# Redesigning a nanobody against a nucleotidyl transferase domain

The target was a polymerase nucleotidyl transferase domain-containing protein from the Terrabacteria group, possibly just one domain of it.

Target sequence: MLAVAEIADGVKEVAADYPVERIELFGSYAQNRATDNSDVDLLVEFTSLAVSLLTLSSLRRNLENRLGVSVDLVHLPLPEGSFLDVGETVMLYER

Starting nanobody: QVQLQESGGGLVQAGGSLRLSCAASGRTSSIKLMGWFRQAPGKEREFVAAITWDNGKTKYVDSVKGRFTISRDNSKNTVYLEMNSLKPEDTAVYYCGAILSYSDTNPYNTDGWYWGQGTQVTVSS

Predicted structure:
Amino acid sequence: MLAVAEIADGVKEVAADYPVERIELFGSYAQNRATDNSDVDLLVEFTSLAVSLLTLSSLRRNLENRLGVSVDLVHLPLPEGSFLDVGETVMLYER
Amino acid sequence: QVQLQESGGGLVQAGGSLRLSCAASGRTSSIKLMGWFRQAPGKEREFVAAITWDNGKTKYVDSVKGRFTISRDNSKNTVYLEMNSLKPEDTAVYYCGAILSYSDTNPYNTDGWYWGQGTQVTVSS
């Protein structure tokens, strides 16, 4: 199980190679309820609204490799009608 | 890689109650949200209720608000739907659904959802 500071360090290193505007942490890690089986849940906003699925997949895979845990990477803005209520977030990276 | 098994359906008189259960197995640690949809004969599957696994927030279709309650038991990887004041128009096959990524929360595109086999609910007048 990672500390939030360790997540932030890894996110900052990986995000520098991508057209990322910001990344925020949400879910169990952001609420200090994570376990050893918890995913790292991240919101990402890119510098452009048009981002390929390959870019998203590459970013998620590199984050997983750097952090050593499963990552759920959610691309902003959320689609209309989304059930997702992210709750409290922690800013990890901002351009 | 998650399997869903519904139970609790049946025949009930109008005004009656049923409690549906859906147990998840497999890759359950990645479940982000579970919910219920229903499909009446000749109609498309429609959203009924959902609960987020992380914080327990709920959402309902308007036609069931005040009558249906969704709940969860994280220790059993199970979601429940308590259905009260049942009406003949609630007659349908009820499907349990789950998502393993928050990117799949679009109710108009359920391609990323995992589904159970369904349980029949029949409400007679």
């Amino acid at each position: 199980m990672l500390a939030v500071a360790e997540i932030a360090d890894g996110v900052k290193e990986v995000a520098a190679d991508y057209p990322v505007e910001r990344i925020e942490l949400f879910g169990s890690y952001a609420q200090n309820r994570a376990t050893d089986n918890s995913d790292v849940d991240l919101l990402v906003e890119f510098t452009s609204l048009a981002v390929s699925l390959l870019t998203l997949s590459s970013l998620r895979r590199n984050l997983e490799n750097r952090l050593g845990v499963s990552v759920d990477l959610v691309h902003l803005p959320l689609p209309e009608g989304s059930f997702l209520d992210v709750g409290e977030t922690v800013m990890l990276y901002e351009r | 890689q998650v399997q869903l098994q519904e139970s609790g359906g049946g025949l009930v008189q109008a005004g009656g109650s049923l409690r549906l259960s859906c147990a998840a197995s497999g890759r359950t640690s990645s479940i982000k949200l579970m919910g219920w949809f229903r499909q009446a004969p000749g109609k498309e599957r429609e959203f009924v209720a959902a609960i987020t696994w992380d914080n327990g927030k709920t959402k309902y279709v308007d036609s069931v608000k005040g009558r249906f309650t969704i709940s969860r038991d994280n220790s059993k990887n199970t979601v429940y739907l308590e259905m009260n004041s049942l009406k003949p128009e609630d007659t349908a096959v009820y499907y349990c659904g789950a998502i393993l990524s928050y990117s799949d929360t679009n109710p108009y595109n359920t391609d990323g959802w995992y589904w159970g086999q369904g349980t029949q609910v029949t409400v007679s007048s």

The site consisted mostly of target loops, including the stretch P79–V86, together with strand residues D41, D72 and V74. Initially, several nanobody side chains surrounded target F83, while nanobody K32 formed salt bridges with target D39 and D41. Numbering is sequential along each chain rather than by an antibody scheme.

All structures and binding effects here were computed, not measured. Each variant was built on, and compared with, the best design so far, the incumbent.

## 1. S103→A and T105→S

In CDR3, S103 hydrogen-bonded to the backbone of target L73, while T105 hydrogen-bonded to target S82 and F83. Predicted affinity rose, and both changes were kept. A103 only grazed the strand, but S105 preserved the loop bonds and added a backbone bond to S82. Nanobody Y102 also packed against target D72, so smaller side chains may have let CDR3 settle closer.

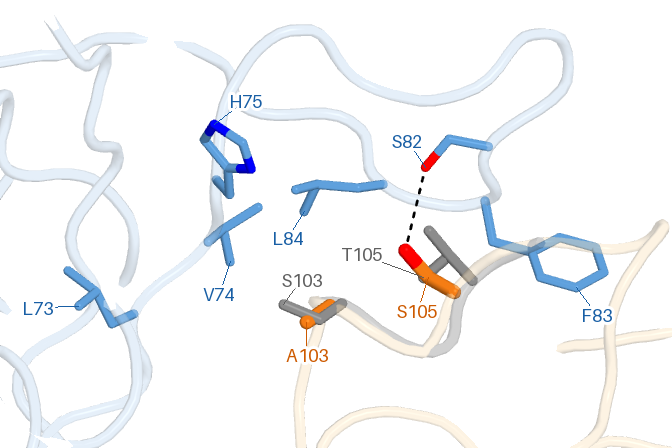
T105→S and S103→A near target L73, S82 and F83, with old side chains gray, new ones orange and target residues blue. Throughout, dashed lines are the polar contacts of just the one model drawn; a bond that most other predictions lack is treated as absent in the text.

## 2. S30→Y

S30, in CDR1, had no steady target contact. With tyrosine there, predicted binding was essentially unchanged, and the incumbent stayed. The ring merely brushed target D39 and S70, probably burying too little surface to matter.

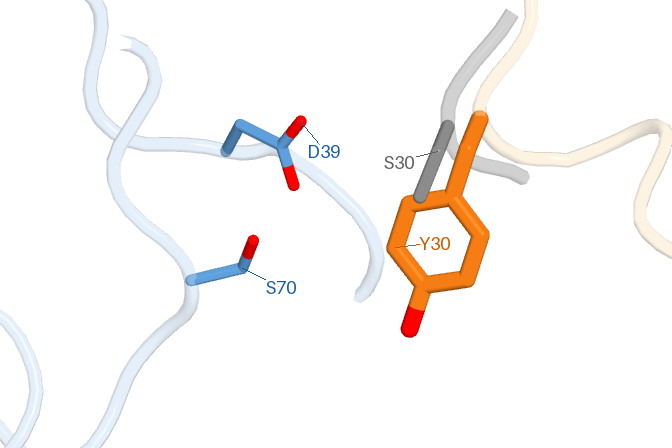
S30→Y beside target D39 and S70.

## 3. D54→L and N55→L

In CDR2, D54 formed a salt bridge with target R33, which N55 scarcely reached. The variant was predicted to bind more tightly and became the incumbent. L54 packed against target G27, S28, Q31 and R33, making a backbone hydrogen bond to R33, while L55 lay against target D85. Burying nonpolar surface apparently outweighed the lost salt bridges, which included nanobody K57's with D85.

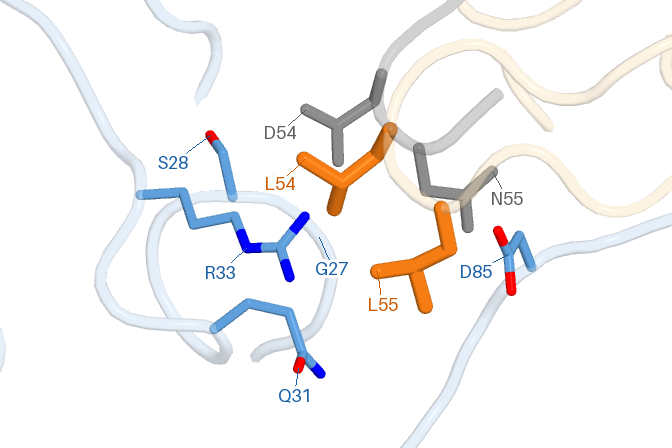
D54→L and N55→L with target G27, S28, Q31, R33 and D85.

## 4. L33→F and A103→K

L33, in CDR1, packed on target F83, and A103 lightly touched target D72 and V74. The modelled interaction got weaker, so neither change was kept. F33 still met F83, but K103 found no steady partner. Nanobody Y102 lost its packing on target D41, hinting that the pair had shifted CDR3.

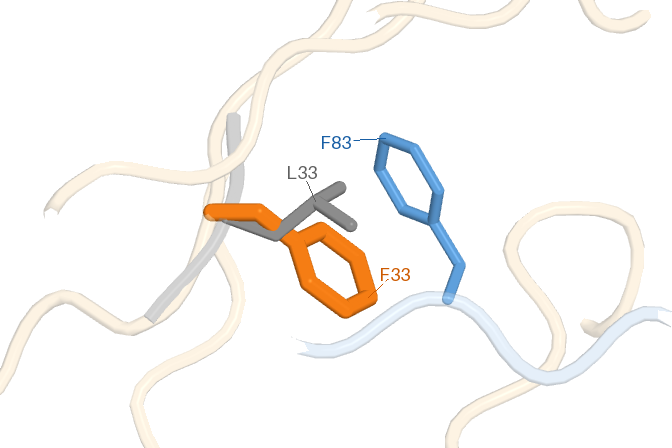
L33→F next to target F83.

## 5. T52→L and L55→W

CDR2's T52 packed on target F83 and D85, and both it and L55 hydrogen-bonded to D85. Predicted binding improved, and the pair was carried forward. L52 made only glancing contact, whereas W55 spread over target F26, L84 and V86, and nanobody K57 regained its D85 salt bridge. A broad indole on that hydrophobic patch plausibly helped, although it was not tested alone.

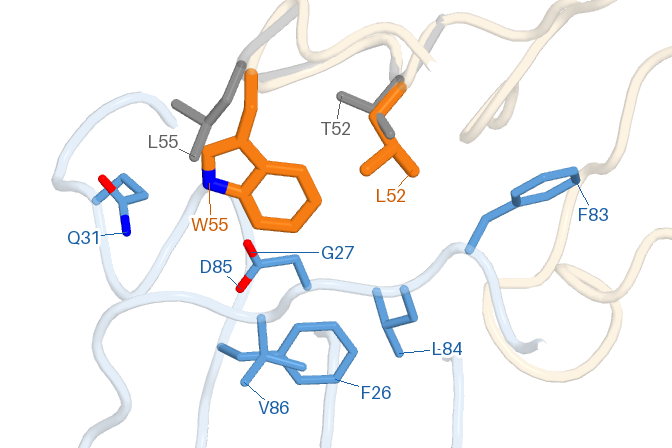
L55→W and T52→L among target F26, F83, L84, D85 and V86.

## 6. L33→F and A103→K

This pair returned on the newer incumbent, where L33 still lay on target F83 and A103 grazed target D72 and V74. Predicted affinity fell sharply, and the variant was dropped. F33 retained F83, and K103 skimmed the strand. Nanobody A50 lost target F83 and W55 lost target L84, suggesting disturbed packing without showing which change caused it.

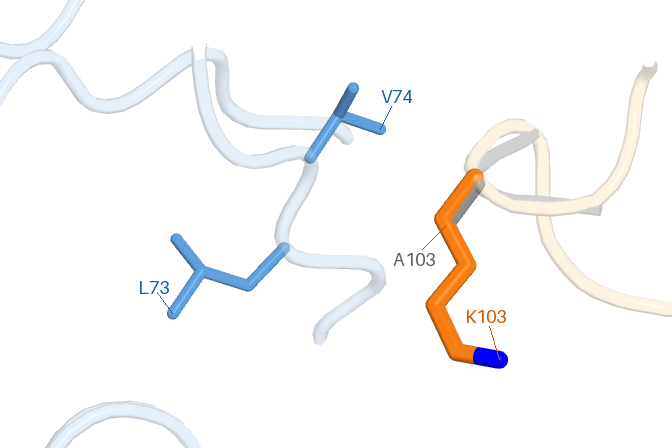
A103→K beside target L73 and V74.

## 7. I99→A, A103→K and D104→Y

Of these CDR3 residues, only A103 reached the target, lightly, at D72 and V74. The modelled interaction got stronger, and all three changes were adopted. A99 and Y104 made no steady contact, and K103 just brushed target V74 and P79. The benefit may have been indirect, since nanobody L52 now packed on target F83 and L84.

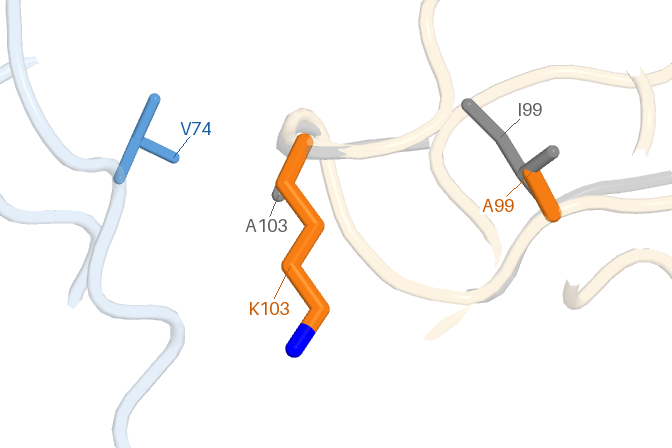
A103→K and I99→A, with target V74.

## 8. I51→T and K59→H

In CDR2, I51 grazed target F83 and K59 packed against it. This variant was predicted to bind far more weakly and was discarded. H59 kept that packing and even hydrogen-bonded to the F83 backbone, while T51 lost contact. Those contacts hardly explain the drop. Position 51 usually faces a nanobody's core, so threonine may have unsettled the loop.

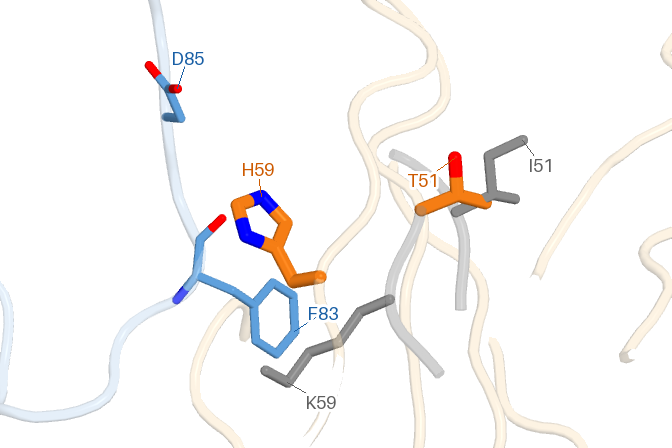
K59→H and I51→T near target F83 and D85.

## 9. R27→L, A50→I and W55→N

R27, in CDR1, barely reached target S70. In CDR2, A50 packed on target F83, and W55 covered target F26, G27, L84 and V86. Predicted binding was greatly reduced, leaving the incumbent in place. L27 made no steady contact, I50 stayed on F83, and N55 offered only a hydrogen bond to the target D85 backbone. Losing the indole probably hurt, though I50 may also have crowded F83.

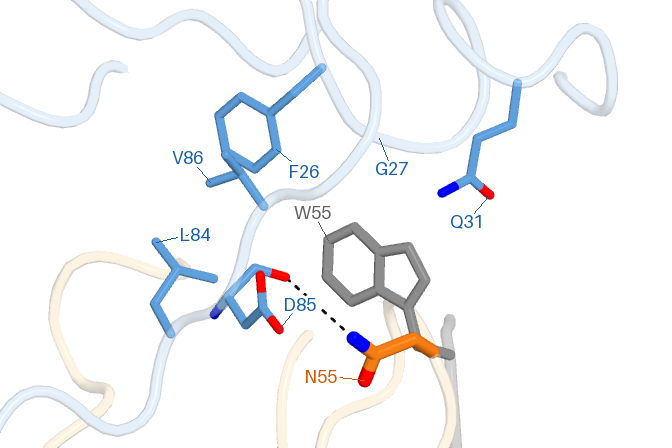
W55→N with target F26, G27, L84, D85 and V86.

## 10. S30→A and S105→N

S30 now hydrogen-bonded to target D39, and S105 to target S82 and the F83 backbone. Predicted affinity stayed about level, and the incumbent was retained. A30 gave up its bond, while N105 kept the loop bonds and added packing on target L84. Either both changes were tolerated or their effects cancelled.

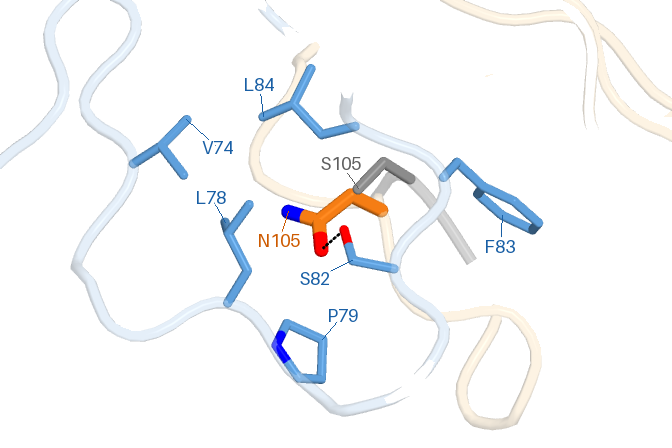
S105→N near target S82, F83 and L84.

## 11. S101→Y and S105→N

CDR3's S101 hydrogen-bonded to target D72, and S105 held target S82 and F83. The modelled interaction became much weaker, and the pair was rejected. Y101 packed on D72 without the hydrogen bond, and N105 lost the backbone bond to F83. Since N105 had appeared in a neutral variant, the bulky tyrosine was the likelier cause.

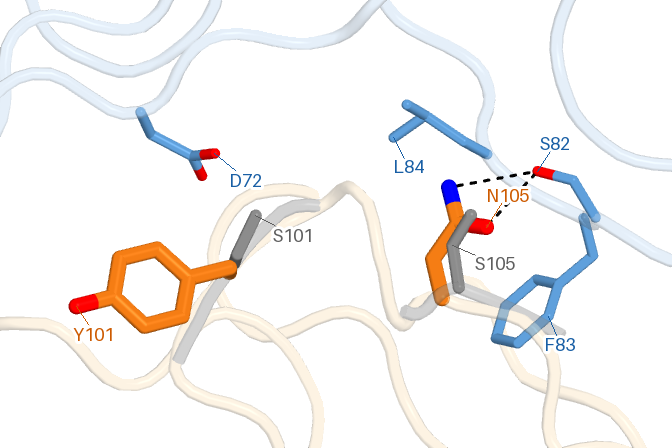
S105→N and S101→Y with target D72, S82, F83 and L84.

## 12. K59→N and S101→R

K59 rested on target F83, and S101 bonded to target D72. Predicted affinity dropped steeply, so the incumbent stood. N59 still touched F83. R101 formed no salt bridge with D72, instead bonding to the target V71 backbone and approaching the like-charged target R60. Repulsion may have contributed, but both results at position 101 would fit a need for a small hydrogen-bonding residue.

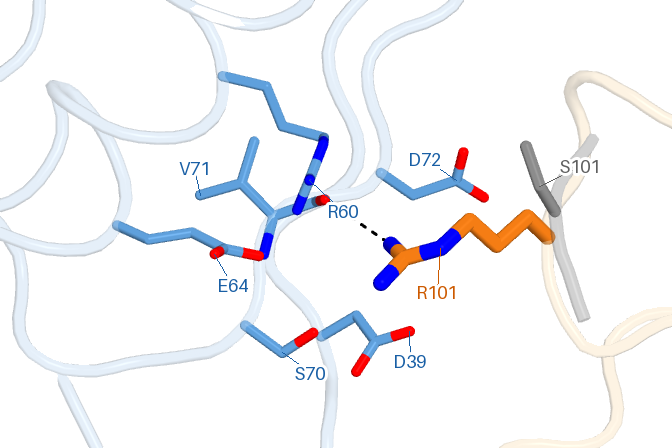
S101→R near target R60, V71 and D72.

## 13. K32→Q, Y102→K and S105→N

K32 paired with target D39 and D41. Y102 packed on target F26, D41 and L84 and made a backbone bond to D72, while S105 held target S82 and F83. Predicted binding was severely reduced, and nothing was kept. The complex could not be modelled reliably, so the new contacts were unknown. Removing both the salt bridges and the aromatic ring probably cost too much.

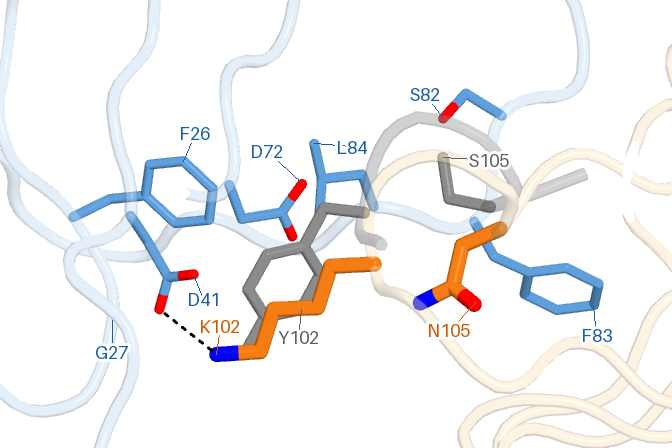
Y102→K and S105→N, with target F26, D41, D72, S82 and F83.

## 14. L52→T and S105→A

L52 packed on target F83 and L84, and S105 hydrogen-bonded to S82 and F83. The variant was predicted to bind much more weakly and was set aside. T52 had no steady contact, and A105 kept backbone bonds but lacked the hydroxyl for S82. Either loss could have loosened the hold on this target loop.

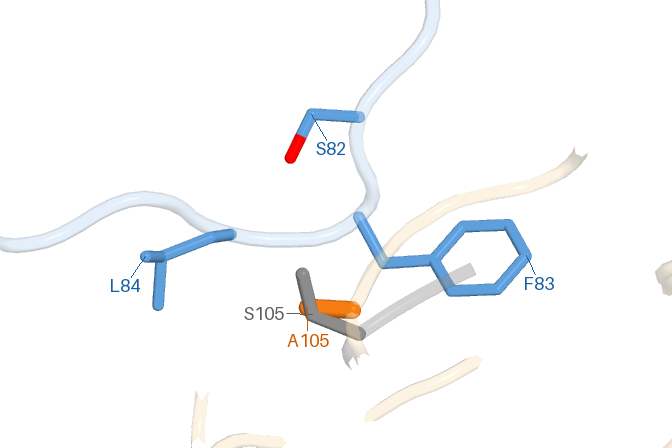
S105→A against target S82, F83 and L84.

## 15. L52→V, K59→P and Y102→V

L52 and K59 both lay on target F83, while Y102 packed against target F26, D41 and L84. Predicted affinity fell a long way, and the incumbent remained. No trustworthy binding pose emerged. The valines may have been too short to fill their places, and proline could have distorted the strand leaving CDR2.

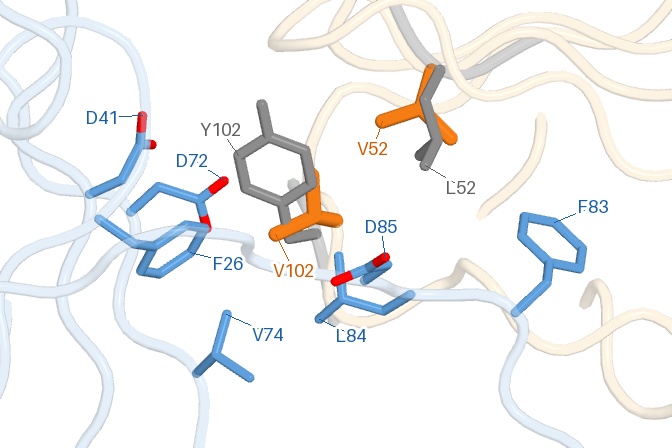
Y102→V and L52→V with target F26, D41, F83 and L84.

## 16. S29→L and L52→E

S29, in CDR1, hydrogen-bonded to the backbone of target N37, and L52 covered target F83 and L84. The modelled interaction weakened markedly, and both changes were discarded. Neither new residue held a steady contact. Leucine lacks serine's hydroxyl, and glutamate was probably ill suited to a hydrophobic surface beside target D85.

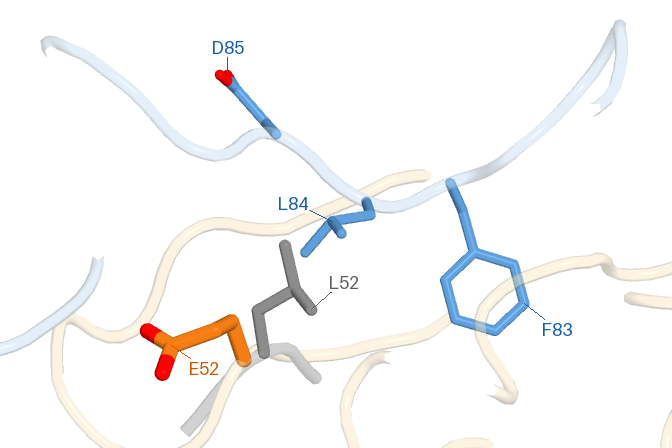
L52→E near target F83, L84 and D85.

## 17. L33→F

L33, which packed on target F83, was changed alone. Predicted binding improved, and this variant became the incumbent. F33 reached both F83 and target L84, although nanobody W55 lost L84, so the larger ring probably filled the space better. The same change had accompanied losses in variants 4 and 6, as had A103→K, which was now also present. Their effects seemingly depended on the surrounding residues.

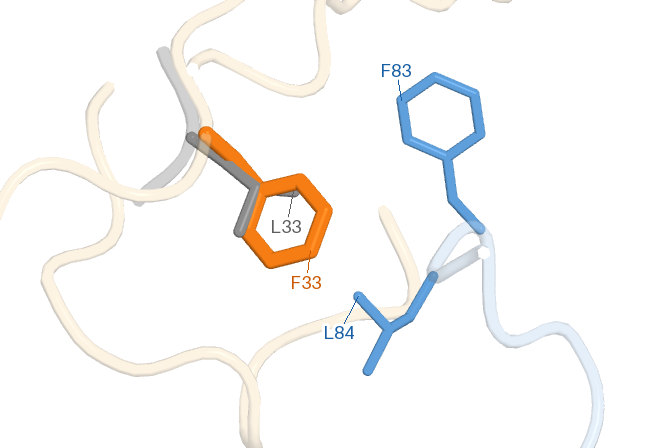
L33→F against target F83 and L84.

## 18. I51→Y, W55→A and K103→Y

I51 grazed target F83, W55 packed on target G27 and V86, and K103 brushed target V74 and P79. Predicted affinity fell heavily, and the changes were not kept. No reliable pose was available to interpret, though the result fitted the earlier losses in variants replacing W55 or I51.

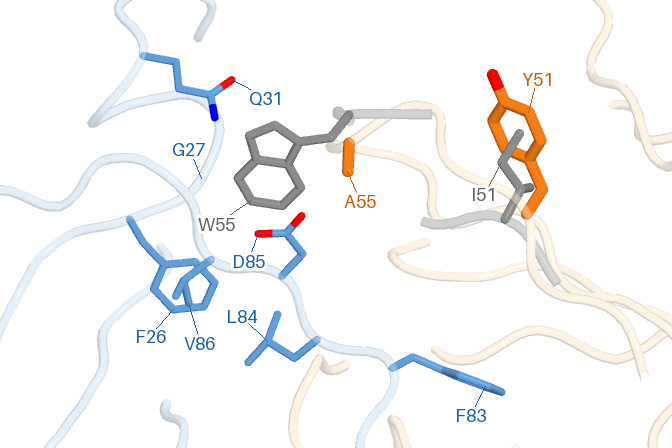
W55→A and I51→Y with target G27, F83 and V86.

## What the target wants from a binder

Variant 17 was the best overall, with a confidently modelled interface and far tighter predicted binding than the start. It carried L33→F, T52→L, D54→L, N55→W, I99→A, S103→K, D104→Y and T105→S.

Final nanobody: QVQLQESGGGLVQAGGSLRLSCAASGRTSSIKFMGWFRQAPGKEREFVAAILWLWGKTKYVDSVKGRFTISRDNSKNTVYLEMNSLKPEDTAVYYCGAALSYKYSNPYNTDGWYWGQGTQVTVSS

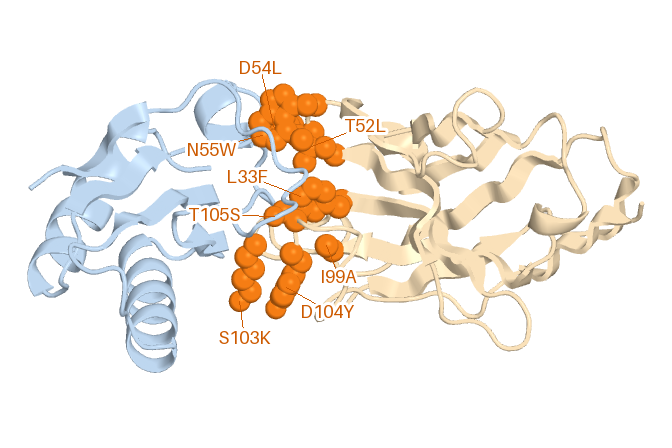
The final complex, with the target pale blue, the nanobody pale orange and side chains that differ from the start as orange spheres.

The predictions favored nonpolar packing around target F83 and L84, supplied by nanobody F33, A50 and L52, with K57 and K59 alongside. They also favored large hydrophobic residues at the CDR2 tip: L54 against target G27, S28 and R33, and W55 against G27 and V86.

On the acidic side, the best models kept the positively charged nanobody K32 between target D39 and D41, the small S101 hydroxyl on target D72, and the aromatic Y102 on target F26, D41 and L84. Nanobody S105 hydrogen-bonded to target S82 and F83, with asparagine apparently tolerable, while position 30 seemed permissive.

The predictions argued against bulk at nanobody position 101, short or charged residues at 52, shrinking W55 or Y102, and replacing I51 or K59. Those warnings came from combined changes, so they remain inferences, and L33→F showed that a change from a weaker variant can deserve a test on its own.